# Mutational analysis of a nanobody interface with a SnoaL-like protein

## The starting design

The starting design is a 121-residue nanobody (VHH) that sits against a helix and its flanking loops on the target, a SnoaL-like domain-containing protein. All structures and binding outcomes here are in silico predictions, not measurements.

Target sequence: MVDREKAQTPEDLTRLFVERSNAGDARGVAELYEPDAVMAYPPGEVTVGRAAIEALWASVLAHRPRFTPEPPLPTLLSGDLALTSTPPSDGAGARAQVARRQPDGTWLRVLDQPEFRRP

Starting nanobody sequence: QVQLQESGGGLVQPGGSLRLSCAASGFTVTDGSMSWVRQAPGEGREWVSVIYPNSGRTYYVDSVKGRFTIARDNVKNTLYLLMDSLKSDDTAVYYCAKVQKIRNYDFKFYWGQGTQVTVSS

Co-folded model of the target and the binder:
């Protein structure tokens, strides 16, 4: 079992997602999500739970994609909730995630909309 | 044109076994990742297993590890899910899925019509 870095800030979640996706580490990507987290992906579908997110991302990472870090919009914080987002870019839609502060002070994603896109 | 057709579902008792098949046309089952996805009544879709292109590396969700086996037959261009030690929680419609990479950030998903698996005593 690999001992993985935990997110100390909401922004760490985005950095770690990119790093672990580029490393082909679907388990490590899923560990950035709460056990019951919800991802609005594939397009038109909803994937519920850390285990299902891991398997979905394994299917994506089998194609060895190369994710590039995107400039983020300012993080919105309210209590133990954070909204992180990136604007739409050339050919890609906007992305947004809700993260929650855990009892140990680290952060996990609870909701993930990885692709807002006008058709 | 990409087409996927699942078969082999049915009614089984707990502890039983089934083999699901997914006949593929319009592509070769080794061209991209192939997956089994299931959907229980009133729930979202759960990705269950993946087989990687070329290498054939496999992936399973924890709830099915040791009980389910994903496999492919390149001659018949067919994907399989061998299910053993079935439990009532495995009751769902099972879909075969193909992921096609369009760009580094863009993937297209293809689905079959699904095959019903029901596990009940």
């Amino acid at each position: 079992m690999v001992d993985r870095e935990k997110a100390q800030t909401p922004e760490d979640l985005t950095r770690l997602f990119v790093e672990r996706s580029n490393a082909g580490d679907a388990r490590g990507v899923a560990e950035l999500y709460e056990p019951d987290a919800v991802m609005a992906y594939p397009p038109g579908e909803v994937t519920v739970g850390r285990a299902a997110i891991e398997a979905l991302w394994a299917s994506v990472l089998a194609h060895r994609p190369r994710f590039t870090p995107e400039p983020p919009l300012p993080t919105l914080l309210s209590g133990d909730l954070a909204l992180t987002s990136t604007p739409p870019s050339d050919g890609a839609g906007a992305r947004a995630q809700v993260a929650r502060r855990q009892p140990d002070g680290t952060w996990l994603r609870v909701l993930d909309q990885p692709e807002f896109r006008r058709p | 044109q990409v087409q996927l057709q699942e078969s082999g579902g049915g009614l089984v008792q707990p502890g039983g076994s089934l083999r699901l098949s997914c006949a593929a046309s319009g592509f070769t089952v080794t061209d991209g990742s192939m997956s089994w996805v299931r959907q229980a009544p009133g729930e979202g879709r759960e990705w269950v297993s993946v087989i990687y292109p070329n290498s054939g590396r496999t992936y399973y969700v924890d709830s099915v590890k040791g009980r389910f086996t994903i496999a492919r037959d390149n001659v018949k261009n067919t994907l399989y899910l061998l299910m053993d030690s079935l439990k009532s929680d495995d009751t769902a419609v099972y879909y075969c899925a193909k992921v096609q990479k369009i760009r580094n950030y863009d993937f297209k998903f293809y689905w079959g019509q699904g095959t019903q698996v029901t596990v009940s005593s």

Numbering is sequential along each chain and follows no antibody scheme. Binder residues W47, V50, Y52, Y59 and V61 lie along the target helix, which spans A51 to H63 at this site. Near its end, binder S33 in CDR1 and the backbone of binder V99 in CDR3 form hydrogen bonds with target H63. CDR3 also covers the following target loop at P65, R66 and F67. On the other side, binder F109 rests against target Y41, P42 and L56, and binder R45 forms a salt bridge with target E45.

All mutations are in the binder. Each design is built from, and compared with, the best sequence so far, called the parent sequence.

## CDR1 and CDR2 along the target helix

The V50L+Y52N+Y59W+N104W design is predicted to bind the target more weakly than the parent sequence. In the parent, binder V50, Y52 and Y59 together cover target E54, A55, A58, S59 and A62, with a hydrogen bond from binder Y59 to target E54, while binder N104 lies against target R66. The variant has no reliable modelled placement. Bulkier side chains at binder positions 50 and 59 may crowd this alanine-rich face, but the four effects cannot be separated.

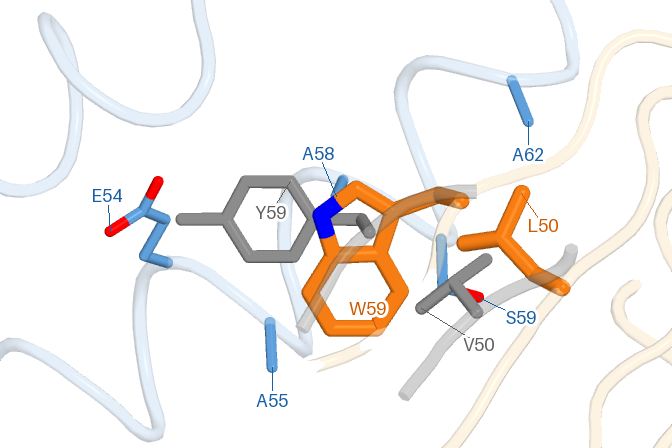
Y59W and V50L, with old side chains in gray, new ones in orange, and target E54, A55, A58, S59 and A62 in blue. The close-ups each come from a single predicted structure, whose polar contacts are dashed; the discussion ignores those that don't recur across predictions.

The model suggests that S33N+S35R+Y59N+R103V leaves affinity lower than before. Binder S33 originally hydrogen-bonds to target H63 and the backbone of target S59, a residue that binder S35 only grazes. The new contacts are uncertain, though a long arginine at position 35 could be hard to accommodate. Any benefit from removing the positive charge of binder R103 near target R117 does not show in this combination.

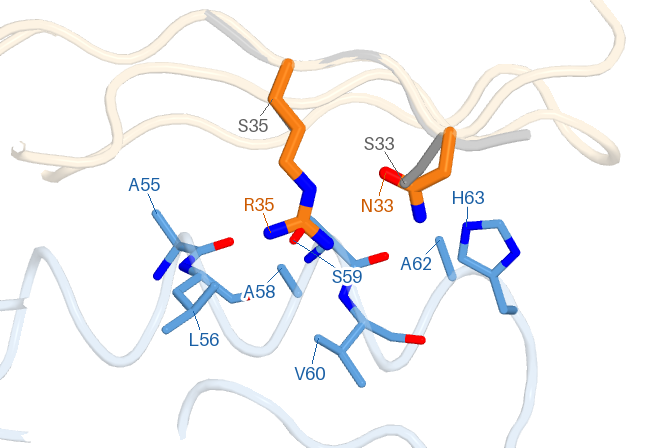
S33N and S35R superimposed on the parent pose, near target L56, S59, V60 and H63.

With Y52L alone, predicted binding appears diminished. The parent tyrosine lies against target A62, and the leucine variant does not settle into a dependable pose. Leucine is shorter and lacks a flat ring, so it may cover the alanine less well, at least in this sequence background.

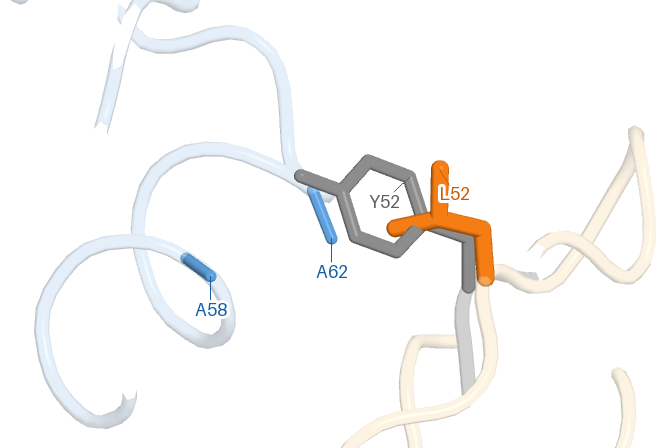
Y52L overlaid on the parent pose, beside target A58 and A62.

All told, the S33Q design is expected to bind more weakly. Binder S33 fits against target S59 and uses both its side chain and its backbone to hydrogen-bond at the end of the helix. No trustworthy contacts emerge for the glutamine. It is also polar, but its amide lies farther from the backbone and probably overshoots the partners that serine reaches.

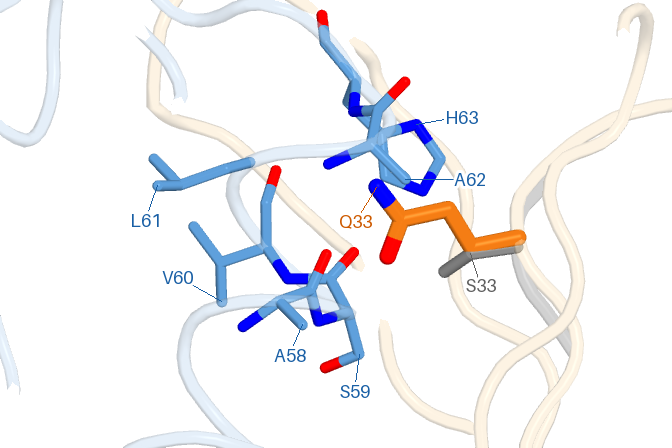
S33Q placed on the parent pose, with the target stretch from A58 to H63.

## The end of the helix and its neighbouring loops

The model suggests that K101H lowers affinity for the target. Binder K101 rests against target H63 in the parent sequence, and histidine exchanges its flexible, charged chain for a mostly neutral ring. The variant cannot be positioned with confidence, so the contacts do not reveal why this exchange is unfavorable.

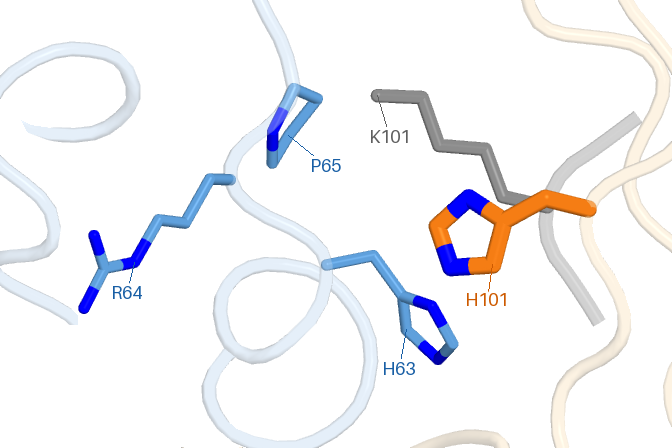
K101H overlaid on the parent pose, next to target H63, R64 and P65.

In the presence of V99S+R103L+D106E+F109Y, modelled binding appears reduced. V99S removes a nonpolar side chain from beside target H63, and F109Y adds a hydroxyl to the ring that meets target Y41, P42 and L56. R103L removes a like charge near target R117, whereas D106E keeps one near target E115. With four mutations and no dependable pose, the loss cannot be assigned to any one of them.

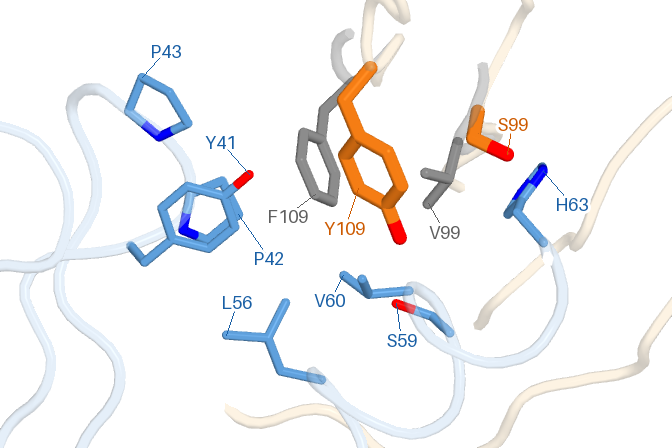
F109Y and V99S superimposed on the parent pose, among target Y41, P42, L56, S59 and H63.

Overall, the V50Y+Y59H+F107L+F109M design is predicted to bind more weakly. It removes two aromatic rings from CDR3: F107, which contacts target V60 and P65, and F109, beside target Y41. It also puts a large ring where binder V50 meets the helix and replaces the tyrosine that bonds to target E54. The resulting arrangement is uncertain, and both lost packing and crowding are plausible causes.

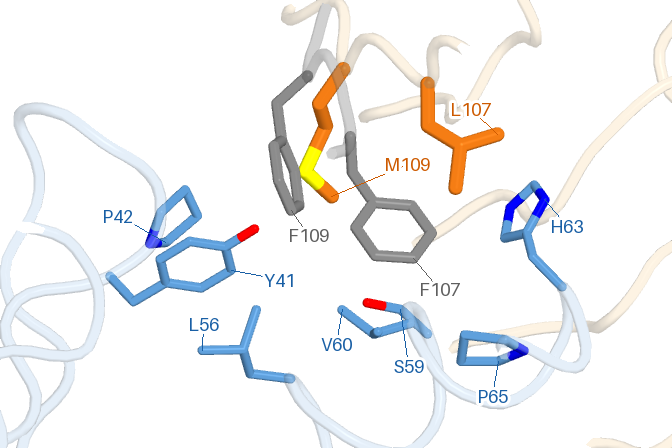
F109M and F107L placed on the parent pose, with target Y41, P42, L56, V60 and P65.

According to the model, Y52M leaves affinity lower than before. As with leucine, the ring against target A62 is removed and no convincing pose results. Together, the two single mutations suggest that an aliphatic side chain does not by itself make up for this tyrosine. The starting design remains the parent sequence.

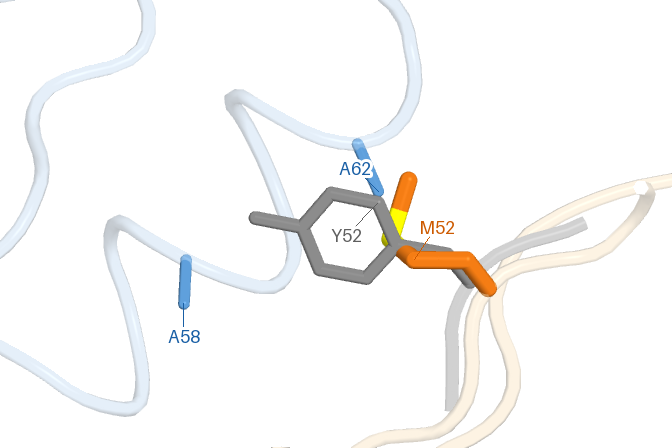
Y52M overlaid on the parent pose, beside target A58 and A62.

With G32Y+Y52L+K101R+Y105Q, predicted binding appears enhanced, and this design becomes the parent sequence. Binder Y32 packs against target H63, which the glycine hardly reaches. Where the lysine only leans on that histidine, binder R101 hydrogen-bonds to the backbone of target H63 and R64 and lies against target P65. Binder Q105 keeps the contact with target F67 and adds a hydrogen bond to the backbone of target T68. Helix ends and loops often expose unpaired backbone groups, which suit such polar side chains.

Elsewhere, binder V50, P53 and V61 gain contacts with target A55, A62 and A52, respectively, while binder Y59 loses its packing against target E54. Binder L52 only brushes the helix. Because Y52L is unfavorable alone, the other mutations may offset its cost or change its surroundings, but none can be credited individually.

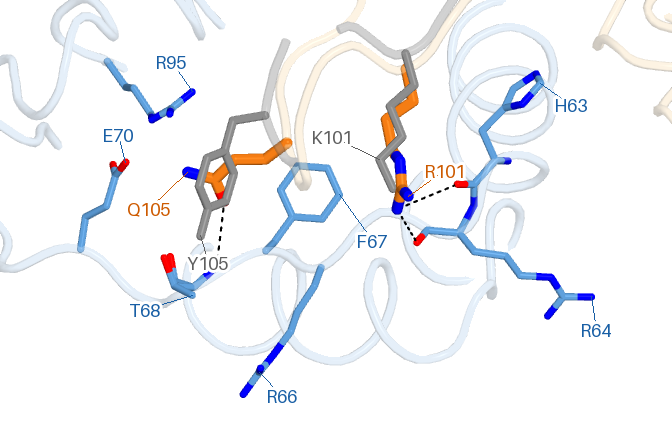
Y105Q and K101R with target H63, R64, R66, F67, T68 and E70.

The R101P design is predicted to bind about as well as the new parent sequence, which keeps R101. Proline rests against target H63 but gives up the arginine's hydrogen bonds and its contact with target P65. The backbone bond from binder V99 to target H63 also disappears, as does the packing of binder N104 and F107 against target R66 and F67, respectively. The contacts do not explain why these losses cost so little, but the result implies that the arginine's hydrogen bonds are dispensable.

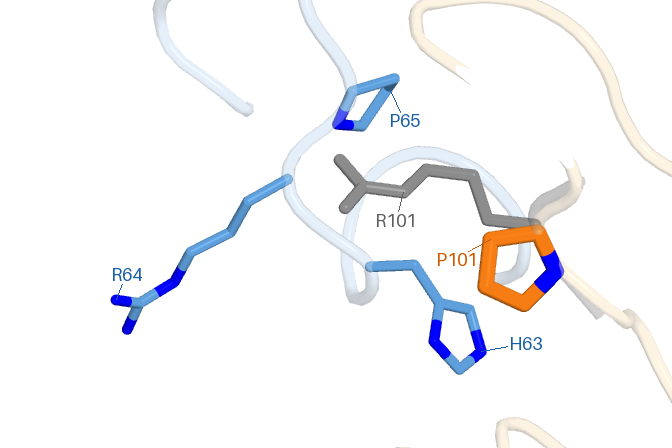
R101P beside target H63, R64 and P65.

The model suggests that S33T+V50M+N104Q+Q105W leaves affinity far lower than before. In the parent sequence, binder N104 pairs backbone to backbone with target R66, and binder Q105 bonds to the backbone of target T68. Tryptophan is unlikely to reproduce the glutamine's geometry, while S33T and V50M both add bulk beside target S59. The complex is poorly defined, so the disruption could lie at the loop, the helix or both.

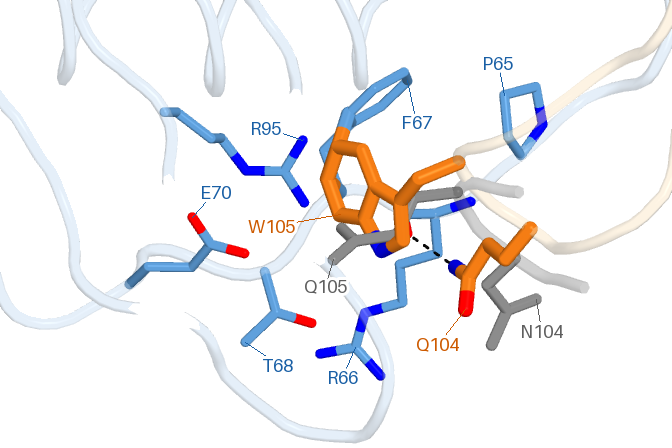
Q105W and N104Q near target P65, R66, F67, T68 and E70.

In the presence of R103G, computed binding appears stronger, and the mutation is carried forward. Neither the arginine in the current parent sequence nor the glycine makes a persistent target contact. Nearby, the packing of binder V99 shifts from target H63 to target S59, which does not clearly account for the gain. Glycine may let CDR3 adopt a more comfortable conformation. Relief of charge repulsion is less well supported, since the proximity to target R117 seen in the starting design is not a steady feature of this parent.

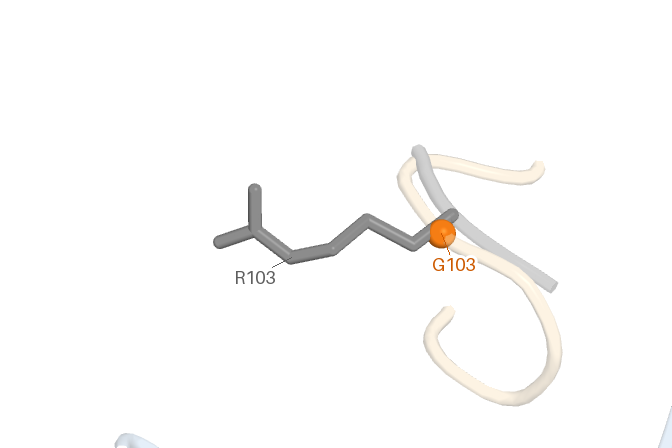
R103G, with no target residue close enough to be drawn.

## The CDR1 loop and the base of CDR3

Taken as a whole, the S33T+P53T+V99I+F107V design is expected to bind far more weakly. In the parent sequence, binder F107 spans target V60, P65 and F67, a patch that valine is probably too short to cover. S33T and V99I each add a carbon near target S59, and P53T replaces the ring that touches target A62. No reliable pose is available to distinguish these effects.

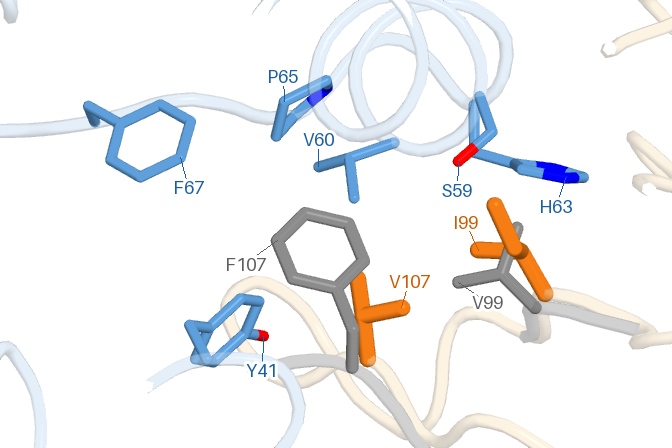
F107V and V99I superimposed on the parent pose, with target S59, V60, H63, P65 and F67.

The model indicates that S33Y alone leaves affinity much lower. The parent serine is hydrogen-bonded to target H63 and the backbone of target S59, whereas the tyrosine variant has no well-defined placement. Tyrosine keeps a hydroxyl but carries it at the far end of a rigid ring. Together with S33Q, this points to a site that needs a small side chain.

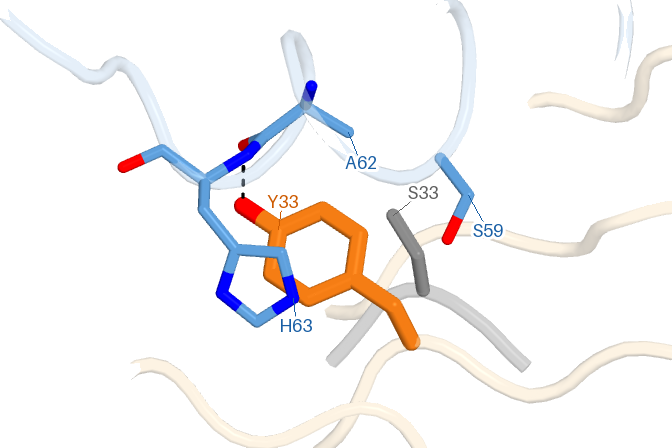
S33Y beside target S59, A62 and H63.

With F109L, predicted binding appears sharply diminished. Binder F109 contacts target Y41, P42, P43 and L56 in the parent sequence, and the leucine's contacts cannot be established. Aromatic faces pack well against proline and tyrosine rings. Since leucine is also hydrophobic, the loss suggests that this patch depends on the size and flatness of a ring.

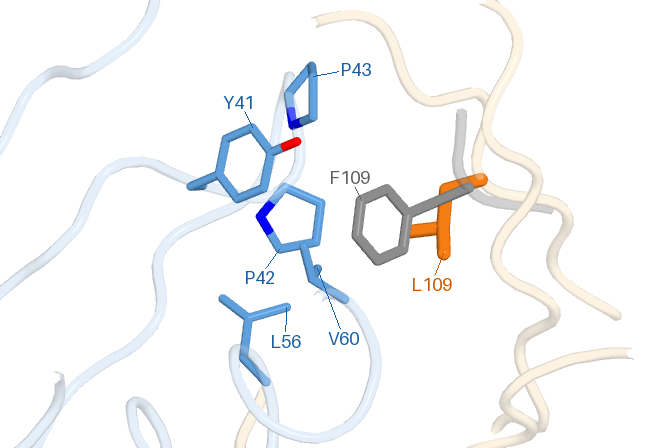
F109L overlaid on the parent pose, among target Y41, P42, P43, L56 and V60.

All told, the S33F+Y59I+R101G+N104R design is predicted to bind far more weakly. The mutations alter side chains that meet target A58, S59 and the stretch from H63 to R66, and the resulting pose is uncertain. Phenylalanine at binder position 33 brings nearly the bulk of tyrosine with no hydroxyl. It is therefore a likely contributor, although this design does not isolate it.

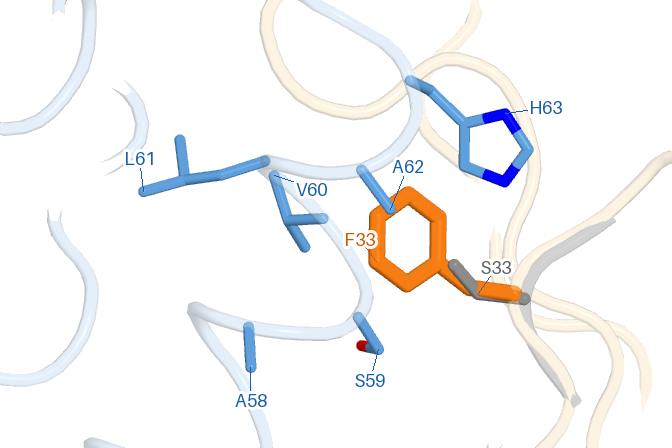
S33F placed on the parent pose, with the target stretch from A58 to H63.

The model suggests that Y32F+S33M+S35D+F107K greatly reduces affinity. Y32F retains a ring that could still meet target H63, but S33M removes the serine's hydrogen-bonding hydroxyl. S35D introduces a charge near target S59, and F107K puts another at the nonpolar patch of target V60, P65 and F67. Burying unpaired charges is generally costly, though without a credible pose this remains one possible cause among several.

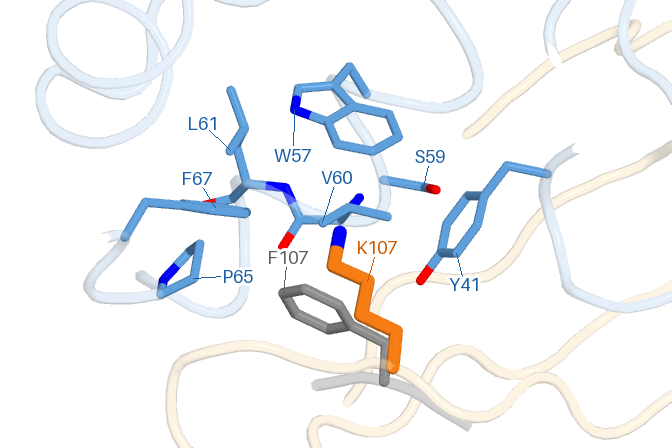
F107K superimposed on the parent pose, near target Y41, V60, P65 and F67.

In the presence of V29L, modelled binding appears essentially unaffected, and the parent sequence is retained. Neither valine nor leucine at this CDR1 position makes lasting contact with the target, which probably explains why the conservative exchange is tolerated.

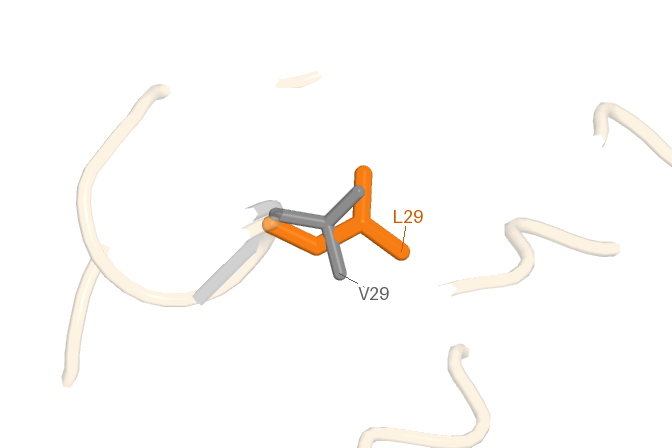
V29L, with no target residue near enough to be shown.

The F109W design is predicted to bind the target far more strongly, and the mutation is kept. Like the phenylalanine, binder W109 packs against target Y41, P42 and L56. It gives up the contact with target P43, but reaches target V60 and forms a hydrogen bond with target Y41. The indole offers a broader aromatic face and an NH donor, so the gain plausibly reflects both fuller packing between loop and helix and the added polar contact.

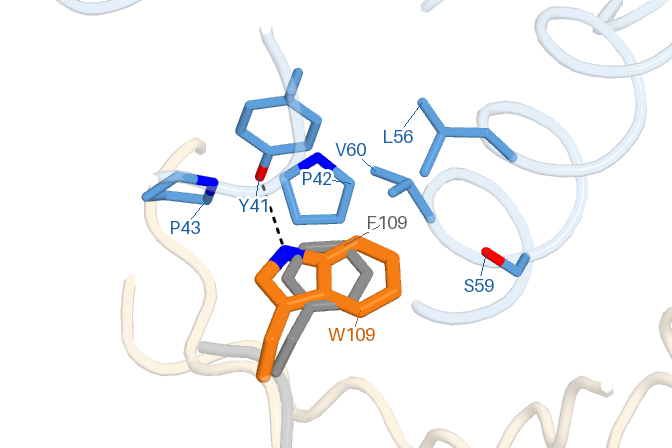
F109W among target Y41, P42, P43, L56, S59 and V60.

## The whole interface

The best design overall is G32Y+Y52L+K101R+R103G+Y105Q+F109W. Its predicted binding is far stronger than that of the starting design, although the modelled interface carries only moderate confidence.

Final nanobody sequence: QVQLQESGGGLVQPGGSLRLSCAASGFTVTDYSMSWVRQAPGEGREWVSVILPNSGRTYYVDSVKGRFTIARDNVKNTLYLLMDSLKSDDTAVYYCAKVQRIGNQDFKWYWGQGTQVTVSS

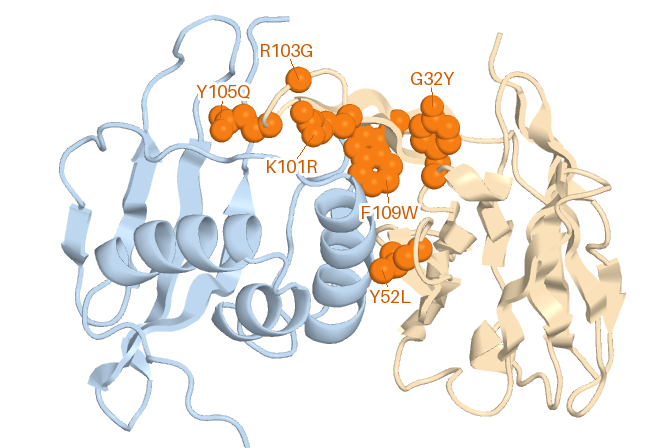
The final complex, with the target in pale blue, the binder in pale orange and the side chains that differ from the starting design as orange spheres.

The predictions favor a binder that lies close along the target helix and engages the loops on both sides. The clearest preferences are at binder positions 109 and 33. Position 109 favors a large aromatic side chain against target Y41, P42, L56 and V60, with tryptophan well ahead of phenylalanine and leucine well behind. Position 33 favors serine, whose short reach suits hydrogen bonding at target S59 and H63. Every design that enlarges it fares worse.

Other preferences rest on combined mutations and are less certain. The favored design keeps aromatic F107 over target V60, P65 and F67, places binder Y32 against target H63, and uses binder N104 and Q105 to hydrogen-bond with target R66, T68 and E70. Along the helix it retains compact binder V50 and V99 and aromatic Y59. Framework residues R45, W47 and V61 also contribute contacts but are untested.

Binder position 101 accepts arginine or proline, and position 103 favors glycine over arginine despite making no steady contact. The predictions argue against adding bulk at position 33, removing the ring at position 109, or making Y52L, Y52M or K101H alone in the starting design. More tentatively, they also disfavor a smaller or charged side chain at position 107.